# Editing a minibinder against a Paramecium Roadblock/LAMTOR2 protein

The target was a Roadblock/LAMTOR2 domain-containing protein from Paramecium.

Target sequence: MIQPKVLTQLLTQCQNEFKVQSIFVAATIDGQMIAQVGQTQHQLPQFSTLSIFFDDCKQIGSIQLSQNIKLNYVFVEIEDQSIVLSNFQNLFTLGIASSQNVGMLVLYMNKLHRQLEKIIK

Starting binder: RRRRRRRAYFIQLFRDRDSNIYIFEFYDPERKAYFRVEWTVPDEELDDEGKVRIPDKLVEKADEALEEMR

Predicted complex (target, then binder):
Amino acid sequence: MIQPKVLTQLLTQCQNEFKVQSIFVAATIDGQMIAQVGQTQHQLPQFSTLSIFFDDCKQIGSIQLSQNIKLNYVFVEIEDQSIVLSNFQNLFTLGIASSQNVGMLVLYMNKLHRQLEKIIK
Amino acid sequence: RRRRRRRAYFIQLFRDRDSNIYIFEFYDPERKAYFRVEWTVPDEELDDEGKVRIPDKLVEKADEALEEMR
């Protein structure tokens, strides 16, 4: 179990290091937002909706196509922002939003995964 | 038959032959938004022509997400 304060501190540290606009963590099962850091002034798309969409894509891949198909990422480019989403341990959907290109966001997402592994396991 | 105003259109499949990576790209011209769904698809899951079929439900879910983010 992660204490919310520890998670938020990690997300804030990552947000400052990556220089991204926002980072969020949602529960995969219901899309409930667990933590979010960063700017909200742009009225970004509801991150819960994006988490649900990510889970829908995962479900479509596993049920409509095959359980051997793996969902890696969902990328969203809207207005002047890029958003990358990924799954962490089948428990969380992670999101990073920035004006940087998606290639950089994938690198940051991988670093975020490694940091989360330190505090969850 | 229910006709919904479709906001997302499938526009392409990008394939990296060496990594088995497939990216399904959707575009909403009203919001000028791109959605890309990246999957790893093992060779045994390809059809007889070596292709991955795009499920109609994927397009529907992308459209629903864009509608709910308004």

Every binding outcome here was computed from the interface of a predicted structure; nothing was measured.

## 1. A33K and F35R

The first variant placed positive charges on the binder's third strand, where A33 had touched target I78 and F35 had rested against target F53 and V76.

It was a far poorer predicted binder, so the starting design remained the template for further edits. No reliable binding arrangement emerged. Burying charge against hydrophobic residues was probably costly, though neither edit was tested alone.

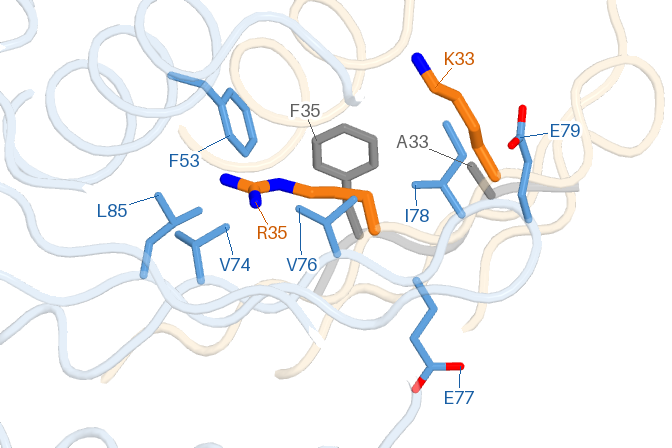
F35R and A33K laid onto the earlier pose near target F53, V76 and I78, with old side chains gray, new ones orange and target residues blue. Throughout, dashed lines are the polar contacts of just the one model drawn; only those that persist from model to model count as bonds in the text.

## 2. F35I

Binder F35, the ring lying against target F53 and V76, became a smaller, branched isoleucine.

This edit was expected to enhance affinity greatly, and the variant became the template. I35 kept the same partners. Elsewhere, binder K32, P55 and L66 gained contacts with target E79, Q64 and I78, respectively, while binder A33 left I78. Isoleucine suits strands and may have let the surfaces settle together more comfortably.

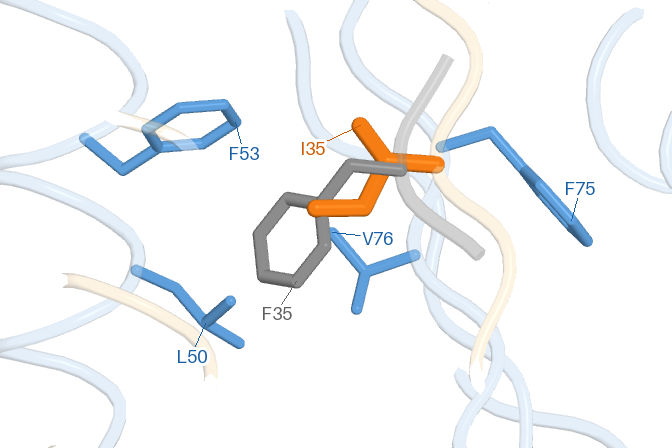
F35I beside target L50, F53, F75 and V76.

## 3. R36E

This edit reversed a charge on the third strand. Binder R36 had hydrogen-bonded to target Y73, touched Y73, F75 and V102, and paired with the backbone of F75.

Predicted binding was far poorer, and the template stayed. The variant could not be placed on the target with confidence. Glutamate probably covered the aromatic rings less well than the long arginine, and nearby target E77 may have repelled it.

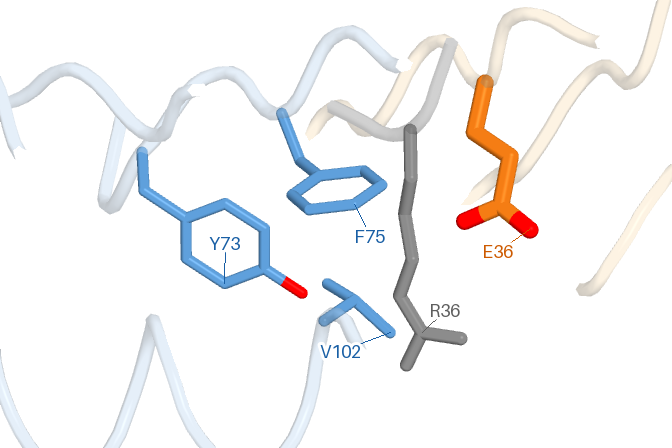
R36E laid onto the earlier pose, with target Y73, F75 and V102.

## 4. W39Y and P55L

On the binder's third strand, W39 had contacted target C57, G61, I69, K70 and L71. In its helix, P55 had touched target I60, Q64 and L65.

The variant was a better predicted binder, and both edits entered the template. Y39 hydrogen-bonded to the backbone of target C57 and traded K70 for L65. L55 made no lasting contact, but binder F10, V41 and L46 also reached target L65. Either the new hydrogen bond or the removal of a helix proline could have helped.

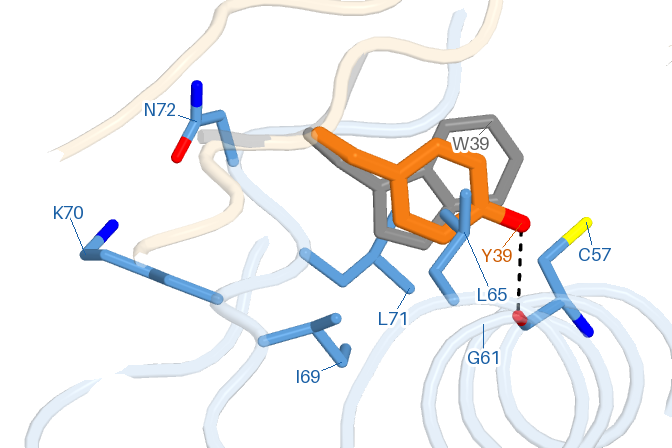
W39Y among target C57, G61, L65, I69 and L71.

## 5. P42I

Isoleucine replaced P42, a binder loop residue that had leaned on target N68.

Predicted affinity was about the same, and the edit was not kept. I42 formed a backbone hydrogen bond with target N68, but binder F10, Y39 and I54 lost touch with target L65, perhaps offsetting the gain.

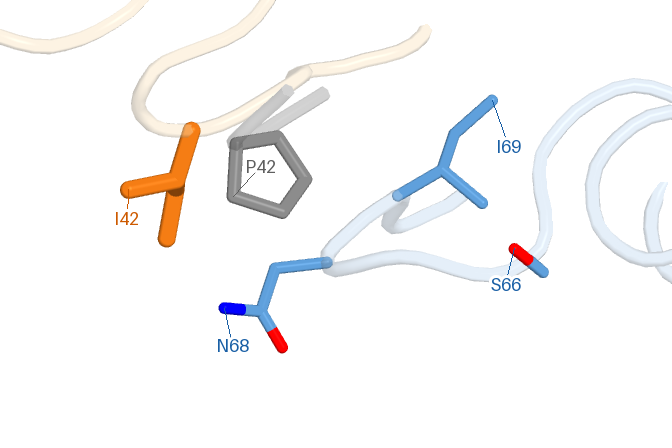
P42I near target S66, N68 and I69.

## 6. I54M and A62S

Both edits fell in the binder's helix, where I54 had met target Q64 and L65, and A62 had met target F53.

The pair left predicted binding essentially unchanged, and the template stood. M54 added target I60 to its partners, while S62 stayed against F53. A flexible hydrophobic residue and another small one apparently filled the same roles.

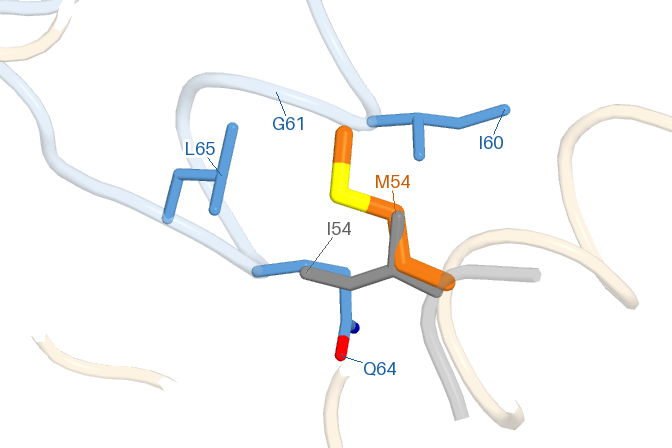
I54M with target I60, G61, Q64 and L65.

## 7. Y34M and E68Q

Binder Y34, on the third strand, had lain against target F75 and paired with the backbone of E77. E68, in the binder's helix, had touched target T49.

This variant was neither a better nor a poorer predicted binder, and was set aside. Both replacements preserved those contacts, suggesting that neither the ring nor the charge was essential.

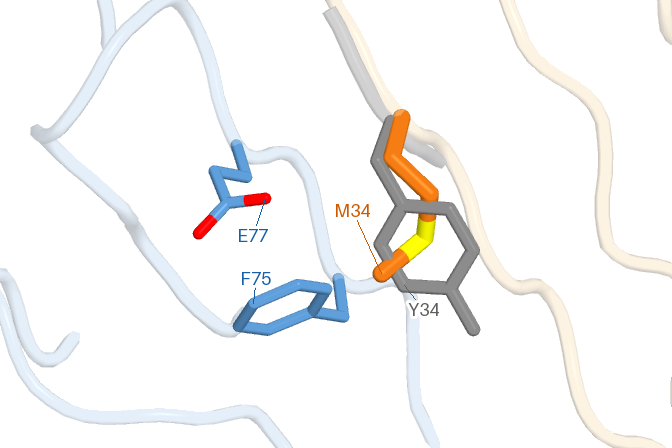
Y34M beside target F75 and E77.

## 8. Y34L and E38Q

Leucine replaced binder Y34, the neighbor of target F75. Along the same strand, glutamine replaced E38, which had bonded to target N72 and Y73 through backbone and side chain.

Expected affinity held steady, as did the template. L34 lost the F75 contact and Q38 lost the side-chain bond to N72. Both kept their backbone pairing, which may have mattered more.

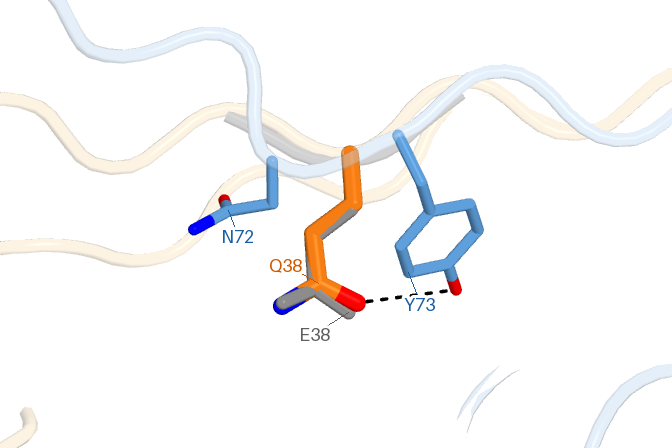
E38Q facing target N72 and Y73.

## 9. E38Q and P42I

Two earlier edits were combined, at binder E38, which had bonded to target N72 and Y73, and binder P42, which had touched target N68.

The predicted result matched the template, which was retained. Q38 again gave up the side-chain bond to N72, and I42 again bonded to the N68 backbone. Extra backbone pairing seemed to offer no net benefit here.

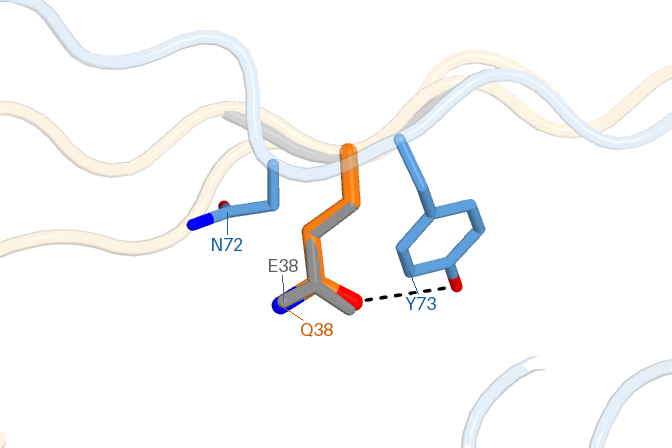
E38Q alongside target N72 and Y73.

## 10. G50E

Glutamate replaced G50, a residue in the binder's helix with no consistent target contact.

Little change in affinity was expected, and the edit was dropped. E50 reached target L65 as binder F10, Y39 and V41 lost it, so contact appeared to have been merely redistributed.

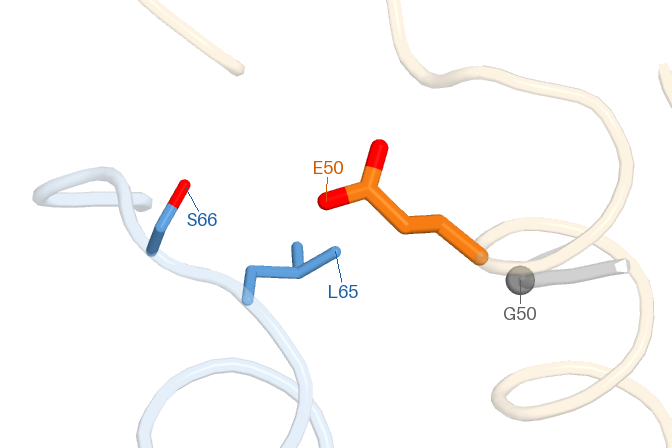
G50E near target L65 and S66.

## 11. Y34L and I54M

This variant changed binder Y34, which had covered target F75, together with binder I54, which had touched target Q64 and L65.

The combination was expected to reduce affinity and was discarded. L34 touched target E77 instead of F75, M54 added target I60, and binder R36 lost both its hydrogen bond and its packing with target Y73. Each edit had been tolerated in another pairing, so small costs may have accumulated.

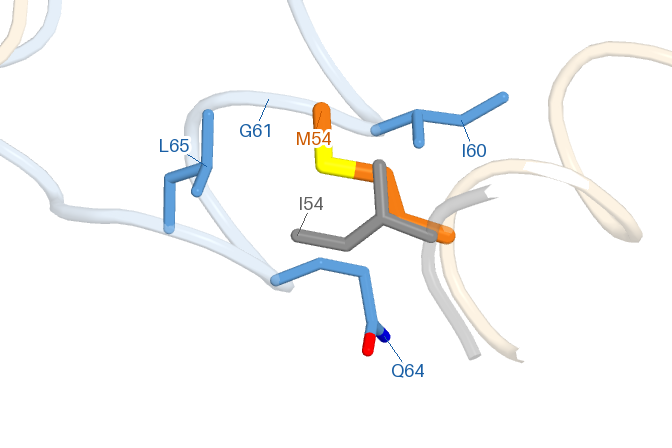
I54M beside target I60, G61, Q64 and L65.

## 12. R53L and K57R

In the binder's helix, R53 had hydrogen-bonded to target Q64, and K57 had rested against target I60 and Q64.

Predicted binding hardly moved, leaving the template in place. L53 touched Q64 without a hydrogen bond, and R57 kept only I60. The lost interactions probably contributed little, as is common where water competes for polar groups.

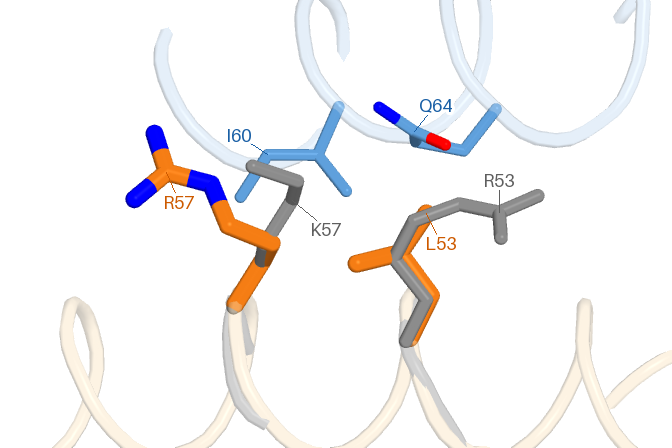
K57R and R53L with target I60 and Q64.

## 13. L46Y

A bulkier tyrosine replaced L46, a binder loop residue in contact with target L65.

The variant was a comparable predicted binder and was not adopted. Y46 found no stable partner on the target, but binder E45 gained hydrogen bonds to target S66 and N68. The loop may have compensated by rearranging.

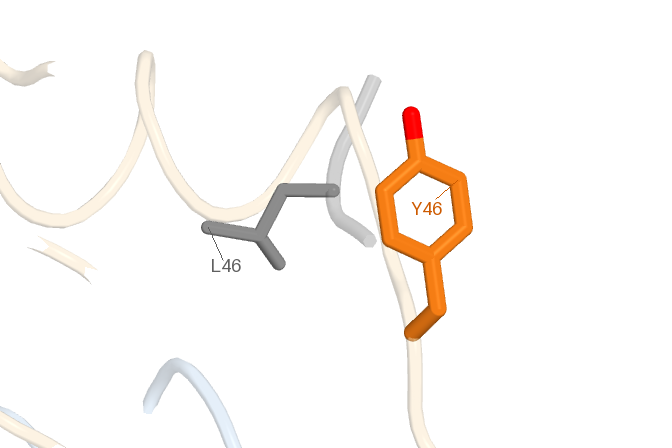
L46Y, with the old binder laid onto the new pose and no target residue close enough to draw.

## 14. I54L and L58D

These helix edits changed binder I54, next to target Q64 and L65, and binder L58, which had nestled against target C57 and I60.

Together they were expected to reduce affinity sharply, and neither was kept. The binder shifted: L54 retained only L65, D58 made a backbone-mediated hydrogen bond with target Q64, and binder K32 separated from target E79. Putting charge in a hydrophobic contact was the likelier cause, although L58D was not isolated.

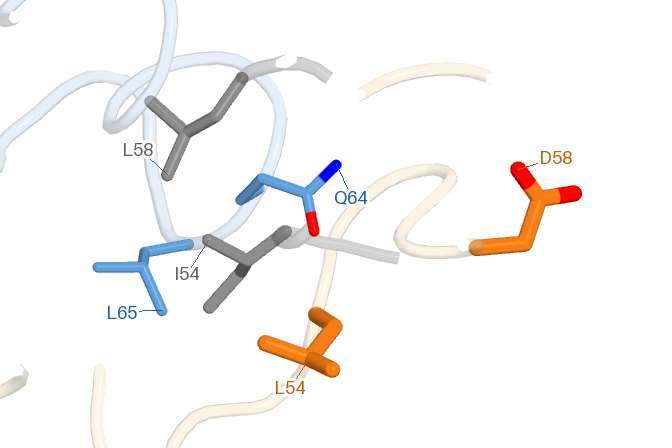
I54L and L58D near target Q64 and L65, with the old binder laid onto the new pose.

## 15. A65D

Aspartate replaced A65, a small residue in the binder's helix that had sat against target F53.

The result was a poorer predicted binder, so alanine stayed. D65 still touched F53 but lay close to the negative charge of target D56, and binder K32 lost its hold on target E79. Repulsion between the aspartates was a plausible explanation.

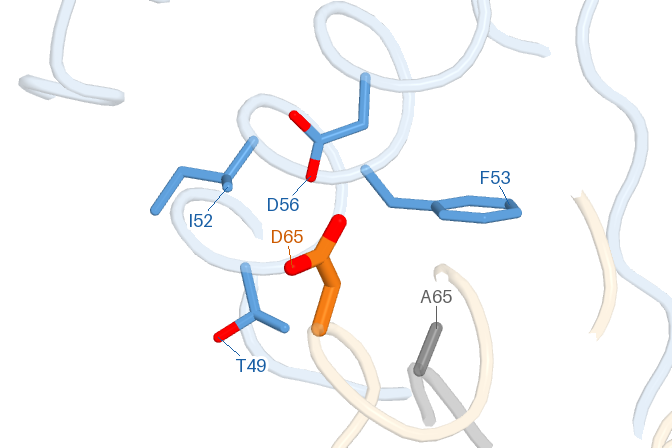
A65D among target T49, I52, F53 and D56.

## 16. I23D and E38T

Binder I23, on the second strand, had made no regular contact with the target, whereas binder E38 had bonded to target N72 and Y73.

Reduced affinity was predicted, and the template was unchanged. D23 stayed off the interface, and T38 lost the side-chain bond to N72. Variants with Q38 had tolerated that loss, so the contacts did not explain the decline. Aspartate may have unsettled the binder's own fold.

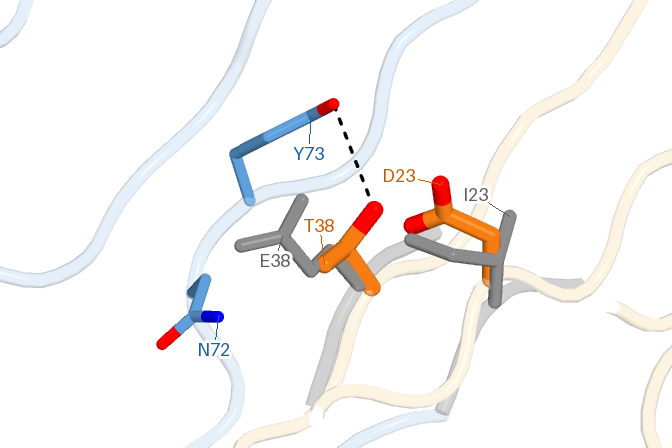
E38T and I23D, with target N72 and Y73.

## 17. Y34R

Arginine replaced binder Y34, which had contacted target F75 and the backbone of E77.

This edit was expected to reduce affinity and was left behind. R34 kept the backbone pairing and formed a salt bridge with E77, but lost F75. That loss had been tolerated in variant 8, so another cost seemed likely, perhaps crowding positive charge between binder K32 and R36.

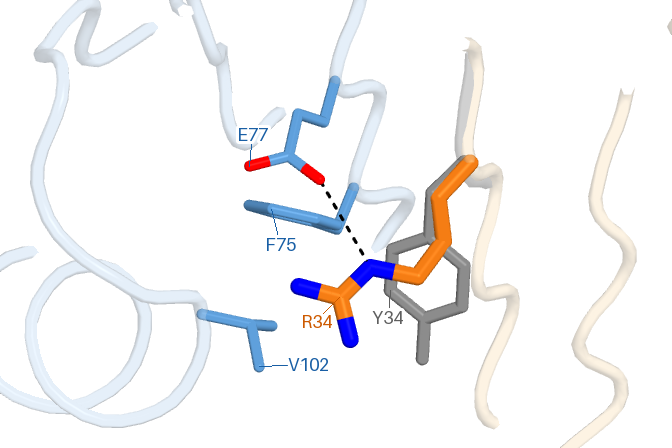
Y34R near target F75, E77 and V102.

## 18. Y34H and Y39L

Two binder tyrosines changed. Y34 had touched target F75, while Y39 had bonded to the backbone of target C57 amid G61, L65, I69 and L71.

A poorer predicted binder resulted, and both tyrosines stayed. H34 preserved its contacts, but L39 reached only target I69 and L71 and lacked the hydrogen bond. Leucine was probably too short to span the site, though a cost from histidine could not be excluded.

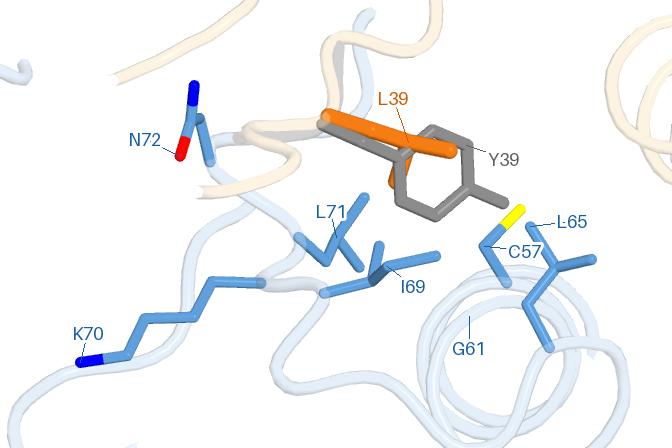
Y39L among target C57, G61, L65, I69 and L71.

## 19. R36F and A62R

Binder R36 had stretched across target Y73, F75 and V102, and binder A62 had faced target F53 from the helix.

This was a much poorer predicted binder and did not replace the template. F36 touched target F75 and E77 but lost Y73 and V102, R62 had no persistent contact, and binder K32 left target E79. Losing arginine's reach at 36 or overfilling the space at 62 could each have contributed.

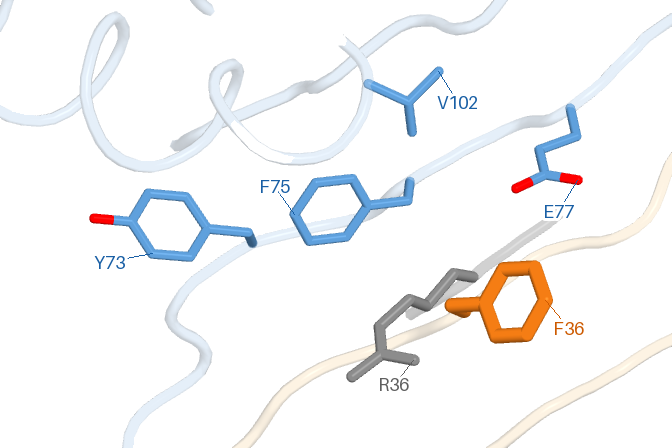
R36F with target Y73, F75, E77 and V102.

## What this target wants from a binder

The best design was variant 4, carrying F35I, W39Y and P55L. It was a far better predicted binder than the start, with a confidently modelled interface.

Final binder: RRRRRRRAYFIQLFRDRDSNIYIFEFYDPERKAYIRVEYTVPDEELDDEGKVRILDKLVEKADEALEEMR

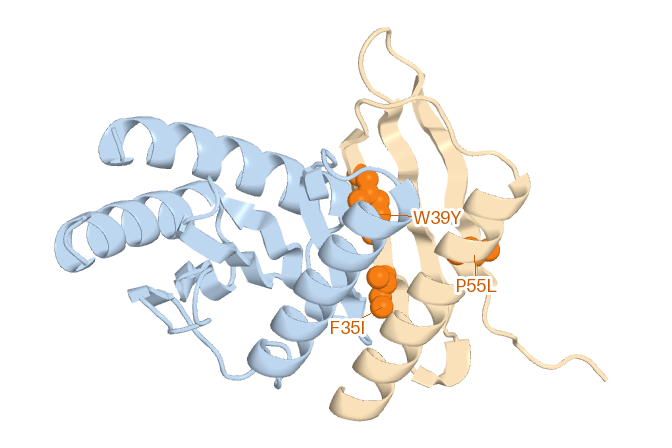
The final complex, with the target pale blue, the binder pale orange and side chains that differ from the start shown as orange spheres.

The predictions favored a binder strand, spanning K32 to T40, paired backbone to backbone with the target between K70 and E79. Along it, they favored a branched hydrophobic residue at 35 against target F53 and V76, with binder V37 alongside, and a long arginine at 36 over target Y73 and F75. Tyrosine at 39 combined hydrophobic contact with a bond to target C57, though its benefit was never separated from that of P55L. Binder positions 34 and 38 accepted some uncharged replacements, depending on the accompanying edit.

On the binder's helix, the favored pattern was hydrophobic side chains at 54 and 58, covering target C57, I60 and L65, and small, uncharged ones at 62 and 65 against target F53. The predictions disfavored variants that put charge at binder positions 35, 58, 62 or 65, arginine at 34, or glutamate at 36. An added hydrogen bond or salt bridge was not in itself enough to enhance predicted affinity.